Fitting a minibinder to an amidase surface

How does a small protein hold on to a surface that mixes oily and polar chemistry? This site on N-acetylmuramoyl-L-alanine amidase has aromatic rings that favor being covered, next to glycine-rich loops and polar side chains that need hydrogen-bond partners once water is displaced. A binder has to accommodate both.

The target sequence: MEIEQRILTTNPCYKSGRKIAVKGLMLHSVGCPQPSAEVFIKNYSNPASKVCVHAFIDANTGVVYQTLPWDHRGWHGGGSSNNTHIGIEMCEPSCIKYTGGAKFTCTDREKALVYVKKTYDSAVGLFAHLCKEFGLNPLADGVIVSHKEGHDRGIASGHADPDHLWNGLECGYTMTKFRQDVANTMNQL

The starting binder, 63 residues long: DEDDDIFNETDEEMQLKREFLEELFKNGGKLVKDDYSPIELKVLRKINIMAPFPDLIEYLKKQ

Backbone model:
Amino acid sequence: MEIEQRILTTNPCYKSGRKIAVKGLMLHSVGCPQPSAEVFIKNYSNPASKVCVHAFIDANTGVVYQTLPWDHRGWHGGGSSNNTHIGIEMCEPSCIKYTGGAKFTCTDREKALVYVKKTYDSAVGLFAHLCKEFGLNPLADGVIVSHKEGHDRGIASGHADPDHLWNGLECGYTMTKFRQDVANTMNQL
Amino acid sequence: DEDDDIFNETDEEMQLKREFLEELFKNGGKLVKDDYSPIELKVLRKINIMAPFPDLIEYLKKQ
């Protein structure tokens, strides 16, 4: 997994410089069929933008673009998770079409799985790296959560990502498997 | 946290957000019409907070 720096220096989260004690990592997906992280980074570079995640993962390449220092408070979870969790956004396949809420159709499942594998593998690598850096146990309760799981725990807004994407594609990825894959990857570092 | 109502969306609002973002990305950040309904304006204001586009900023100032 490759990490490139694209720190959003005009964003209020960066300018305020508020730090957090990192207690966990939250996995998001962008919720639209745009695989390019550059598109999001370019728009979030507008000084009027107030939302800030810590990284985007490009679905075309699997490259991680860090947009906020890891220990700065982001604005990604829609609740108290902004004070405790790093927020990581996976971009999504171009070949899906949302039909309402978290529901979508897919016109090319094989292509969609290529995109999803790239973001999944990079997210595993990134989360393993961050768990090691911050001394986090990836299998401990509440450490690695999806946005959906954060909502279920009362620390994030009512979103279904990225669980909706993996379930809708029937690709076999789950947050339980993801946490185990992160733990296995940490043991190899 | 001063935040977070922008993340609380109905299914209709979420679908409009996706459609508007897709159009904005596809059209180089330009709005495609000038007669948005109240629900559409609500969604555009949320987009403006999350990922503002210059054309969107200027349009919303006039509303």

Every structure and effect described here comes from computation, and none from measurement. Each variant is compared with the parent sequence, meaning the best design up to that point, and all edits are to the binder.

1. Q: Is the D3R variant predicted to bind the target more strongly? A: No, it appears to bind more weakly. Asp3, in the binder's opening loop, forms a salt bridge with target Arg73, hydrogen-bonds to Asn82 and rests on Trp75. Arginine reverses the charge, so repulsion from Arg73 is a plausible cause, though the variant cannot be placed reliably on the target.

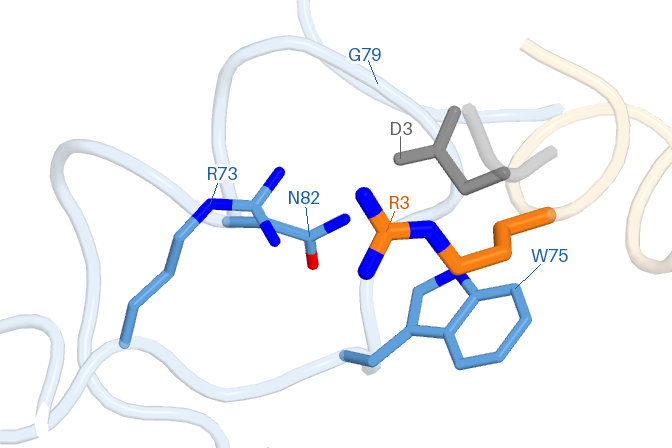
D3R near target Arg73, Trp75 and Asn82, with the old side chain in gray, the new one in orange and target residues in blue. Only one of the repeated predictions is pictured each time, with dashes for its possible hydrogen bonds; only those that persist from model to model count as bonds in the text.

2. Q: Is predicted binding diminished in the P52V variant? A: Yes, it is diminished. Pro52 sits in the loop after the binder's second helix, against target Ala48 and Ser49. Valine removes the ring that constrains the backbone and adds a branch beside it, which may suit this turn poorly. Its own contacts are uncertain.

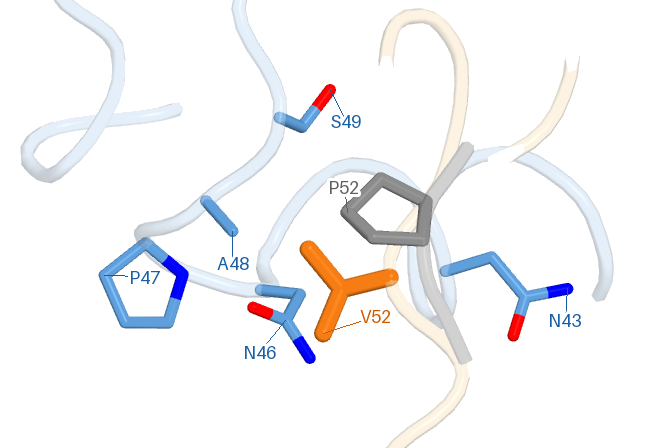
P52V laid onto the parent's pose, near target Asn46, Ala48 and Ser49.

3. Q: Is the variant with Q15S, R18L and M50S predicted to improve on the parent sequence? A: No, it is a step backward, with no dependable pose. In the binder's first helix, Gln15 only grazes the target, while Arg18 hydrogen-bonds to the backbone of target Gly31 and Gly101 and lies against Tyr98. Leucine's side chain cannot make those bonds. Serine also offers less surface than the binder's Met50 does to target Val51, so the blame cannot be assigned to one edit.

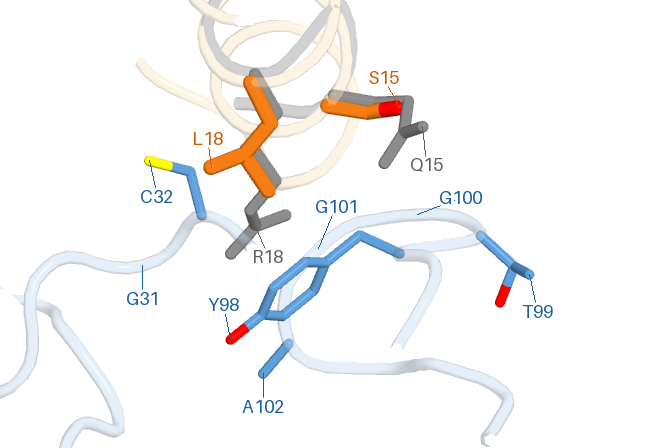
R18L and Q15S laid onto the parent's pose, near target Gly31, Tyr98 and Gly101.

4. Q: With A51I, F53E and I57K, is the binder expected to bind more tightly? A: No, predicted binding is weaker. Ala51, at the end of the binder's second helix, touches target Tyr44, while binder Phe53 and Ile57 have no consistent target contact. Branched isoleucine might fit badly, or the new charges might disturb the binder's own packing. The pose is too uncertain to say.

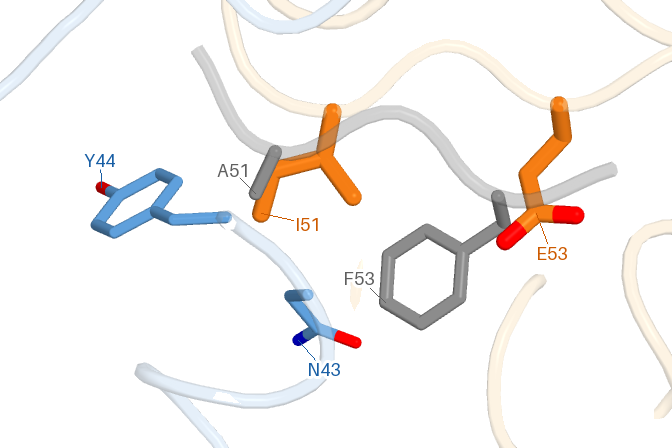
A51I and F53E near target Asn43 and Tyr44.

5. Q: Is the M50L variant predicted to bind more strongly? A: No, it appears to bind more weakly. Met50, in the binder's second helix, leans on target Val51 and hydrogen-bonds through its backbone to Ser49. Leucine is similarly oily but forked, so shape may matter here, although no trustworthy pose is available to check this.

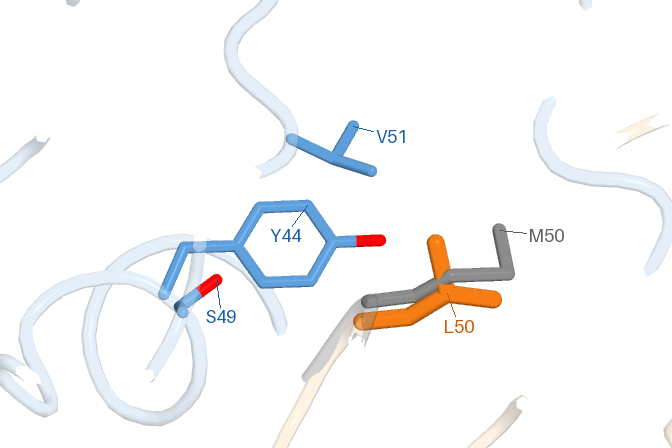
M50L near target Tyr44, Ser49 and Val51.

6. Q: Does the D4M edit diminish predicted binding? A: Yes, it does. Asp4, in the binder's opening loop, hydrogen-bonds to target Trp75 and the backbone of Gly79 while resting on Gly78. Methionine is a poor hydrogen-bond acceptor, which probably explains the decline, though where this variant sits is unclear.

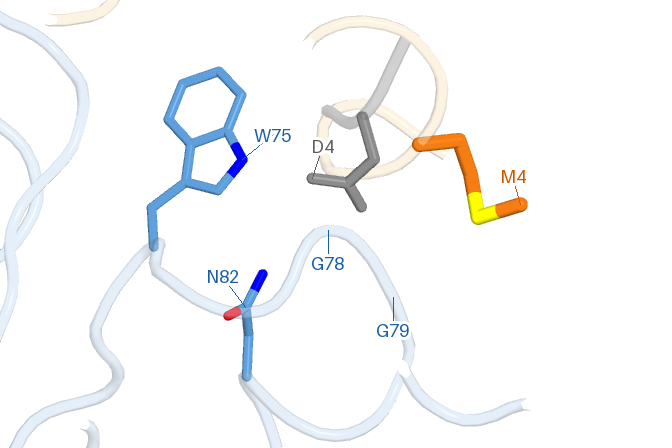
D4M near target Trp75, Gly78 and Gly79.

7. Q: Is the variant with N8P, F25I and I57F a predicted improvement? A: No, it falls behind the parent sequence and has no well-defined pose. Binder Asn8 only brushes target Ser157 and Gly158, and binder Ile57 makes no lasting contact. Phe25, on the first helix, lies against target Asn43. Losing that broad ring could hurt, but so could a proline stiffening the opening loop.

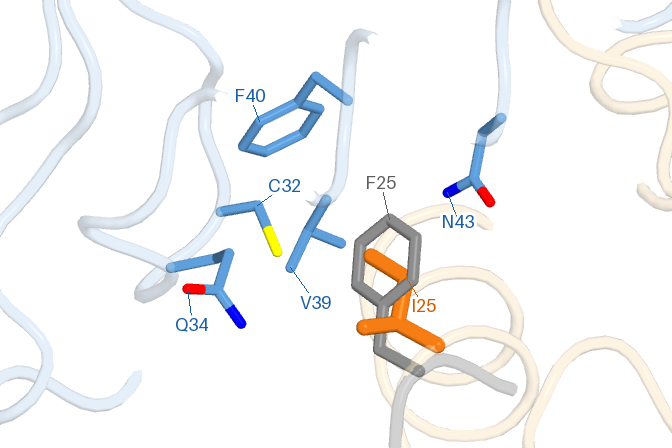
F25I near target Val39, Phe40 and Asn43.

8. Q: Does the variant with F25V, P52G and P54R bind more tightly in the model? A: No, modelled binding is weaker, and the placement is unreliable. Valine shrinks the side chain facing target Asn43, and glycine removes the ring resting on target Ala48 and Ser49. Binder Pro54, at the start of the third helix, hardly reaches target Asn46. Replacing both prolines may loosen this corner, but the edits cannot be judged separately.

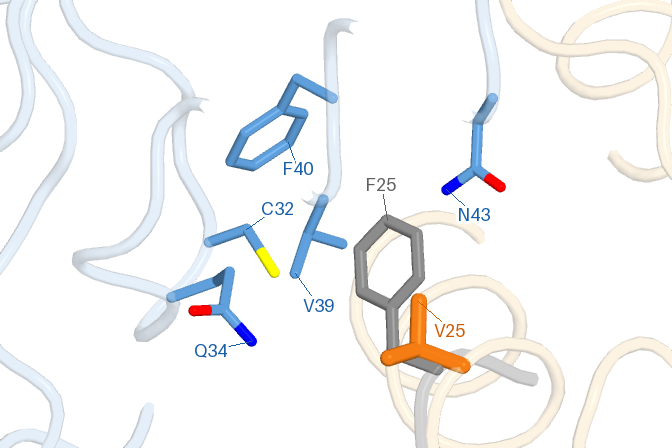
F25V near target Val39, Phe40 and Asn43.

9. Q: Is the A51M variant predicted to bind more strongly? A: Yes, it appears to, and it becomes the parent sequence. Where alanine touches only target Tyr44, Met51 reaches Phe40 and Asn43 as well. Its long, flexible side chain seems to fill space along this aromatic patch. Elsewhere, binder Glu9 gains a hydrogen bond to target His159, Ile49 meets target Lys50, and Phe7 trades target Ser157 for Val51. Binder Asp1 loses its salt bridge with target Arg73.

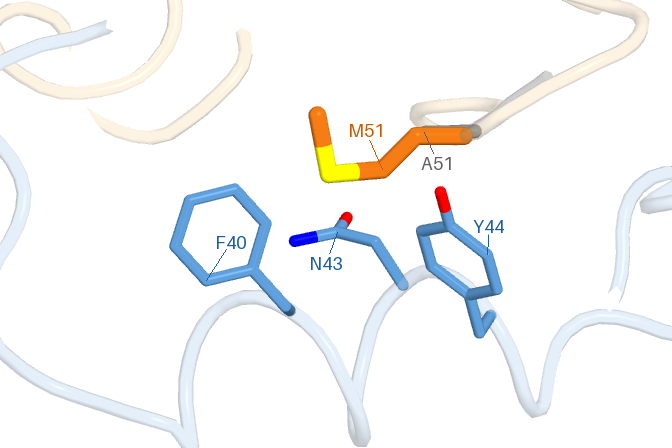
A51M near target Phe40, Asn43 and Tyr44.

10. Q: Is predicted binding diminished in the I6Q variant? A: Yes, and by a large margin. Ile6, in the binder's opening loop, lies against target Trp75. The variant has no reliable pose, but a polar amide is probably a poor substitute for hydrocarbon against the indole ring.

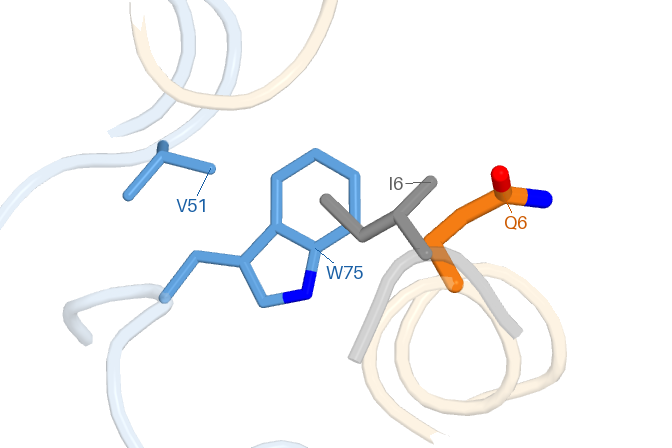
I6Q near target Val51 and Trp75.

11. Q: Is the M50V variant predicted to be an improvement on the parent sequence? A: No, it is a step backward. Like Met50 in this parent, valine touches target Tyr44 and Val51 and keeps the backbone hydrogen bond to Ser49, so the contacts do not explain the drop. Together with M50L, the result suggests that branched, oily side chains fit this position less well.

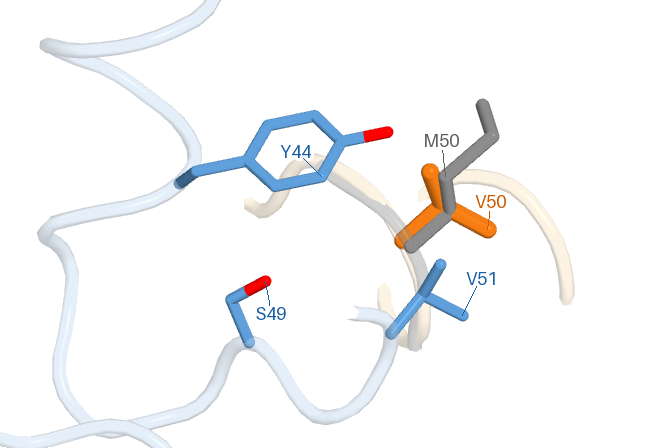
M50V near target Tyr44, Ser49 and Val51.

12. Q: Is the L24M variant expected to bind more tightly? A: Yes, predicted binding is tighter, and the edit is carried forward. Neither leucine nor methionine at this first-helix position makes steady contact with the target. Binder Pro52 does gain a backbone hydrogen bond to target Asn46, so the effect may be indirect, perhaps through a shift in the binder's internal packing.

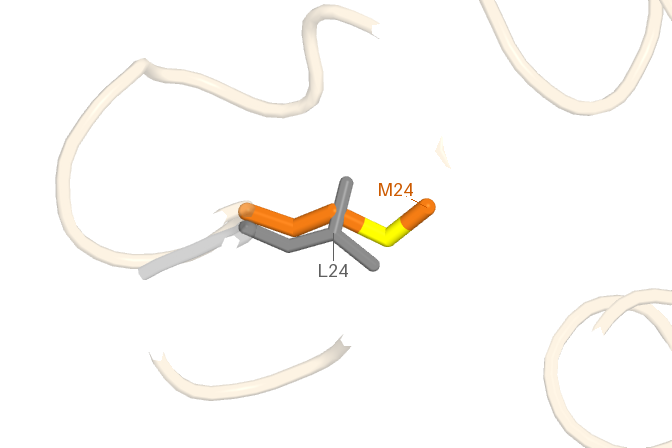
L24M, with no target residue close enough to be drawn.

13. Q: Is the variant with D4N, Q15P and P52A predicted to bind more strongly? A: No, it appears to bind far more weakly, and its pose is uncertain. Asparagine removes the charge from binder Asp4, which hydrogen-bonds to target Trp75 and Gly79. Binder Gln15 now hydrogen-bonds to the backbone of target Tyr98 and Gly100; proline cannot do that and tends to break helices. Alanine replaces the ring beside target Asn46, Ala48 and Ser49. Any of these could contribute.

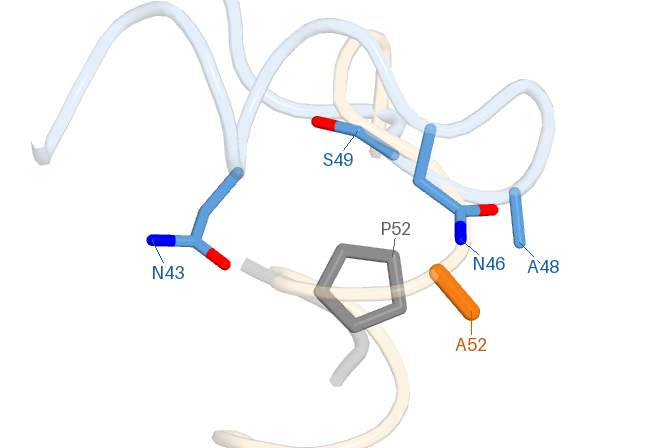
P52A laid onto the parent's pose, near target Asn46, Ala48 and Ser49.

14. Q: Does P52V diminish predicted binding in the current parent sequence? A: Yes, as it does in the starting design. Valine still rests on target Asn46, Ala48 and Ser49, but the backbone hydrogen bond to Asn46 gives way to one with the backbone of Asn43. That exchange suggests the branched residue settles the loop into a less favorable arrangement.

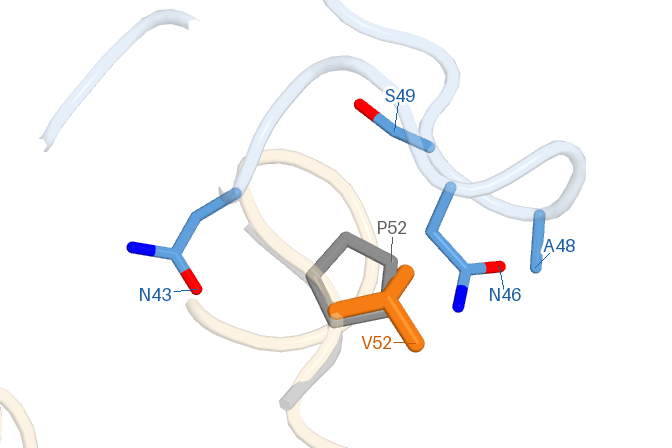
P52V near target Asn43, Asn46, Ala48 and Ser49.

15. Q: Is the variant with I6N, F7A and I57L predicted to be an improvement? A: No, it is a large step backward, with no credible placement. Binder Phe7 nestles among target Val51, Trp75, His76 and Gly78, with its backbone hydrogen-bonded to His159. Alanine would leave much of that space empty, and asparagine at position 6 echoes the polar I6Q edit beside Trp75. These look likelier causes than the mild change at binder Ile57, which only skims target Asn46 and Ala48, but none is isolated.

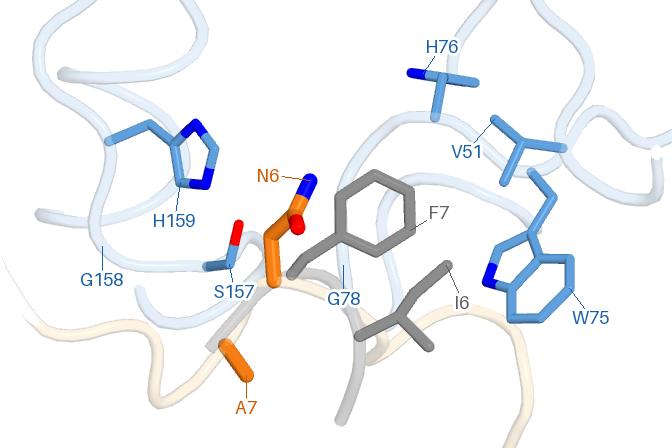
F7A and I6N laid onto the parent's pose, near target Val51, Trp75, His76 and His159.

16. Q: Does the D3V variant bind more tightly in the model? A: No, modelled binding is weaker. In this parent, binder Asp3 just grazes target Trp75, and valine makes no consistent contact, so direct contacts explain little. Both D3V and D3R remove a negative charge, which may help draw this loop toward target Arg73.

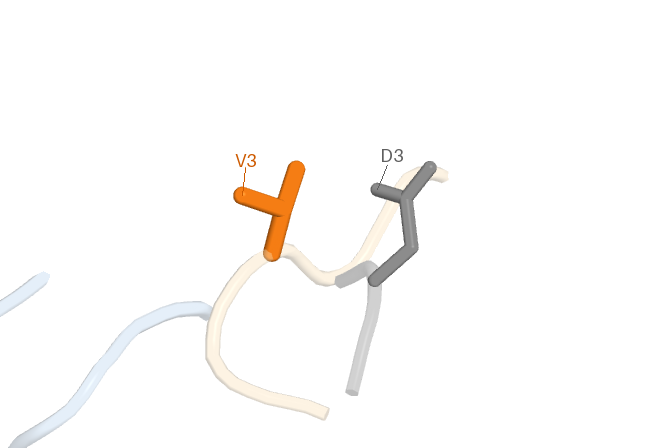
D3V, with no target residue close enough to be drawn.

17. Q: Is the E9N variant predicted to bind more strongly? A: No, it appears to bind much more weakly. Glu9, in the binder's opening loop, hydrogen-bonds to target His159. Asparagine is shorter and neutral and makes no steady contact, suggesting that reach, charge or both matter. The backbone bond from binder Pro52 to target Asn46 disappears too.

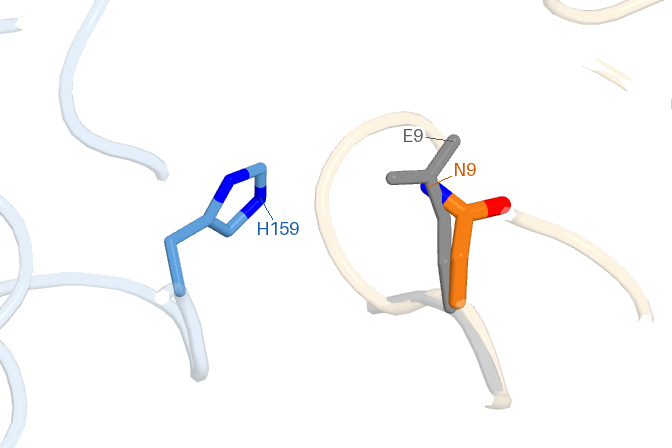
E9N near target His159.

18. Q: Is predicted binding diminished in the variant with E23Q, M50Q and P52G? A: No, it is greatly enhanced, and all three edits are kept. Binder Gln50 retains methionine's contacts with target Val51 and Ser49, and both packs against and hydrogen-bonds to Tyr44. An unbranched chain with a polar tip seems well matched to tyrosine. Gly52 barely meets the target, but its flexibility may help binder Met51 form a new backbone hydrogen bond to target Asn46. Position 23, in the first helix, makes no steady contact before or after. Some packing is lost, between binder Gln15 and target Gly100 and between binder Glu22 and target Pro33. No edit earns sole credit, and P52G also appears in the weaker variant 8.

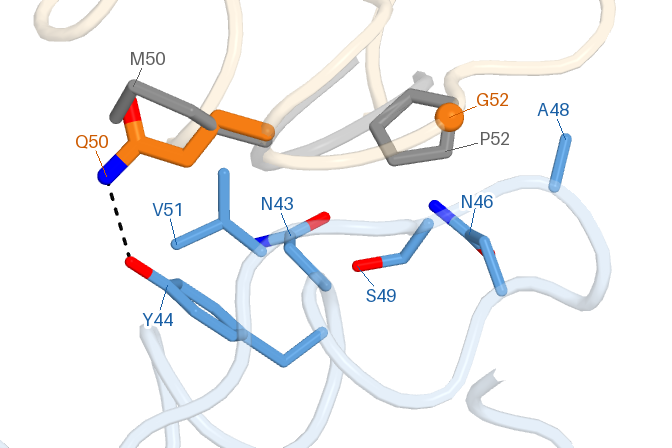
M50Q and P52G near target Tyr44, Asn46, Ser49 and Val51.

The best design overall carries E23Q, L24M, M50Q, A51M and P52G. It is predicted to bind far better than the starting design, and its interface is modelled with confidence.

The final sequence: DEDDDIFNETDEEMQLKREFLEQMFKNGGKLVKDDYSPIELKVLRKINIQMGFPDLIEYLKKQ

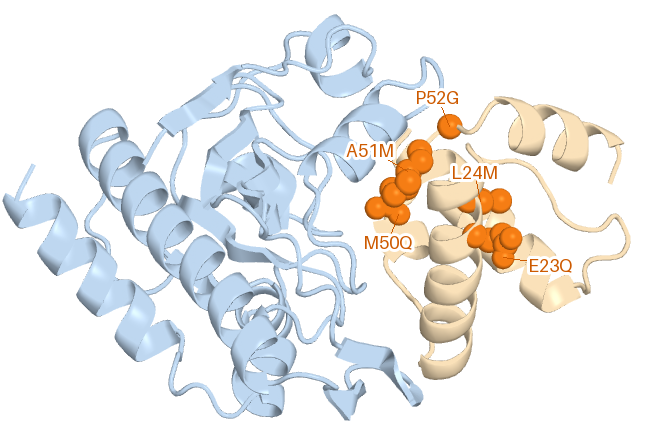
The final complex, with the target in pale blue, the binder in pale orange and side chains that differ from the start as orange spheres.

So what does this target want? Around its Trp75, the predictions favor an oily side chain at binder position 6 and a hydrogen-bond acceptor such as Asp4, with the ring of Phe7 filling the neighboring space. They also favor keeping the opening loop acidic. Glu2 pairs with target Arg73 in the final model, and replacing Asp3 or Glu9 is unfavorable, although neither is among that model's main contacts.

Along the binder's first helix, Gln15 and Arg18 supply hydrogen bonds to exposed target backbone, while Phe25 covers target Gln34, Val39, Phe40 and Asn43. Keeping them looks sensible, though each is changed only alongside other edits. Around target Phe40 and Tyr44, the predictions favor long, unbranched side chains: methionine at binder position 51 and, with less certain individual credit, glutamine at 50 accompanied by glycine at 52. Methionine at 24 appears to help from outside the interface.

The predictions argue against a positive charge at binder position 3, an oily residue at 4, a polar one at 6, leucine or valine at 50, and valine at 52.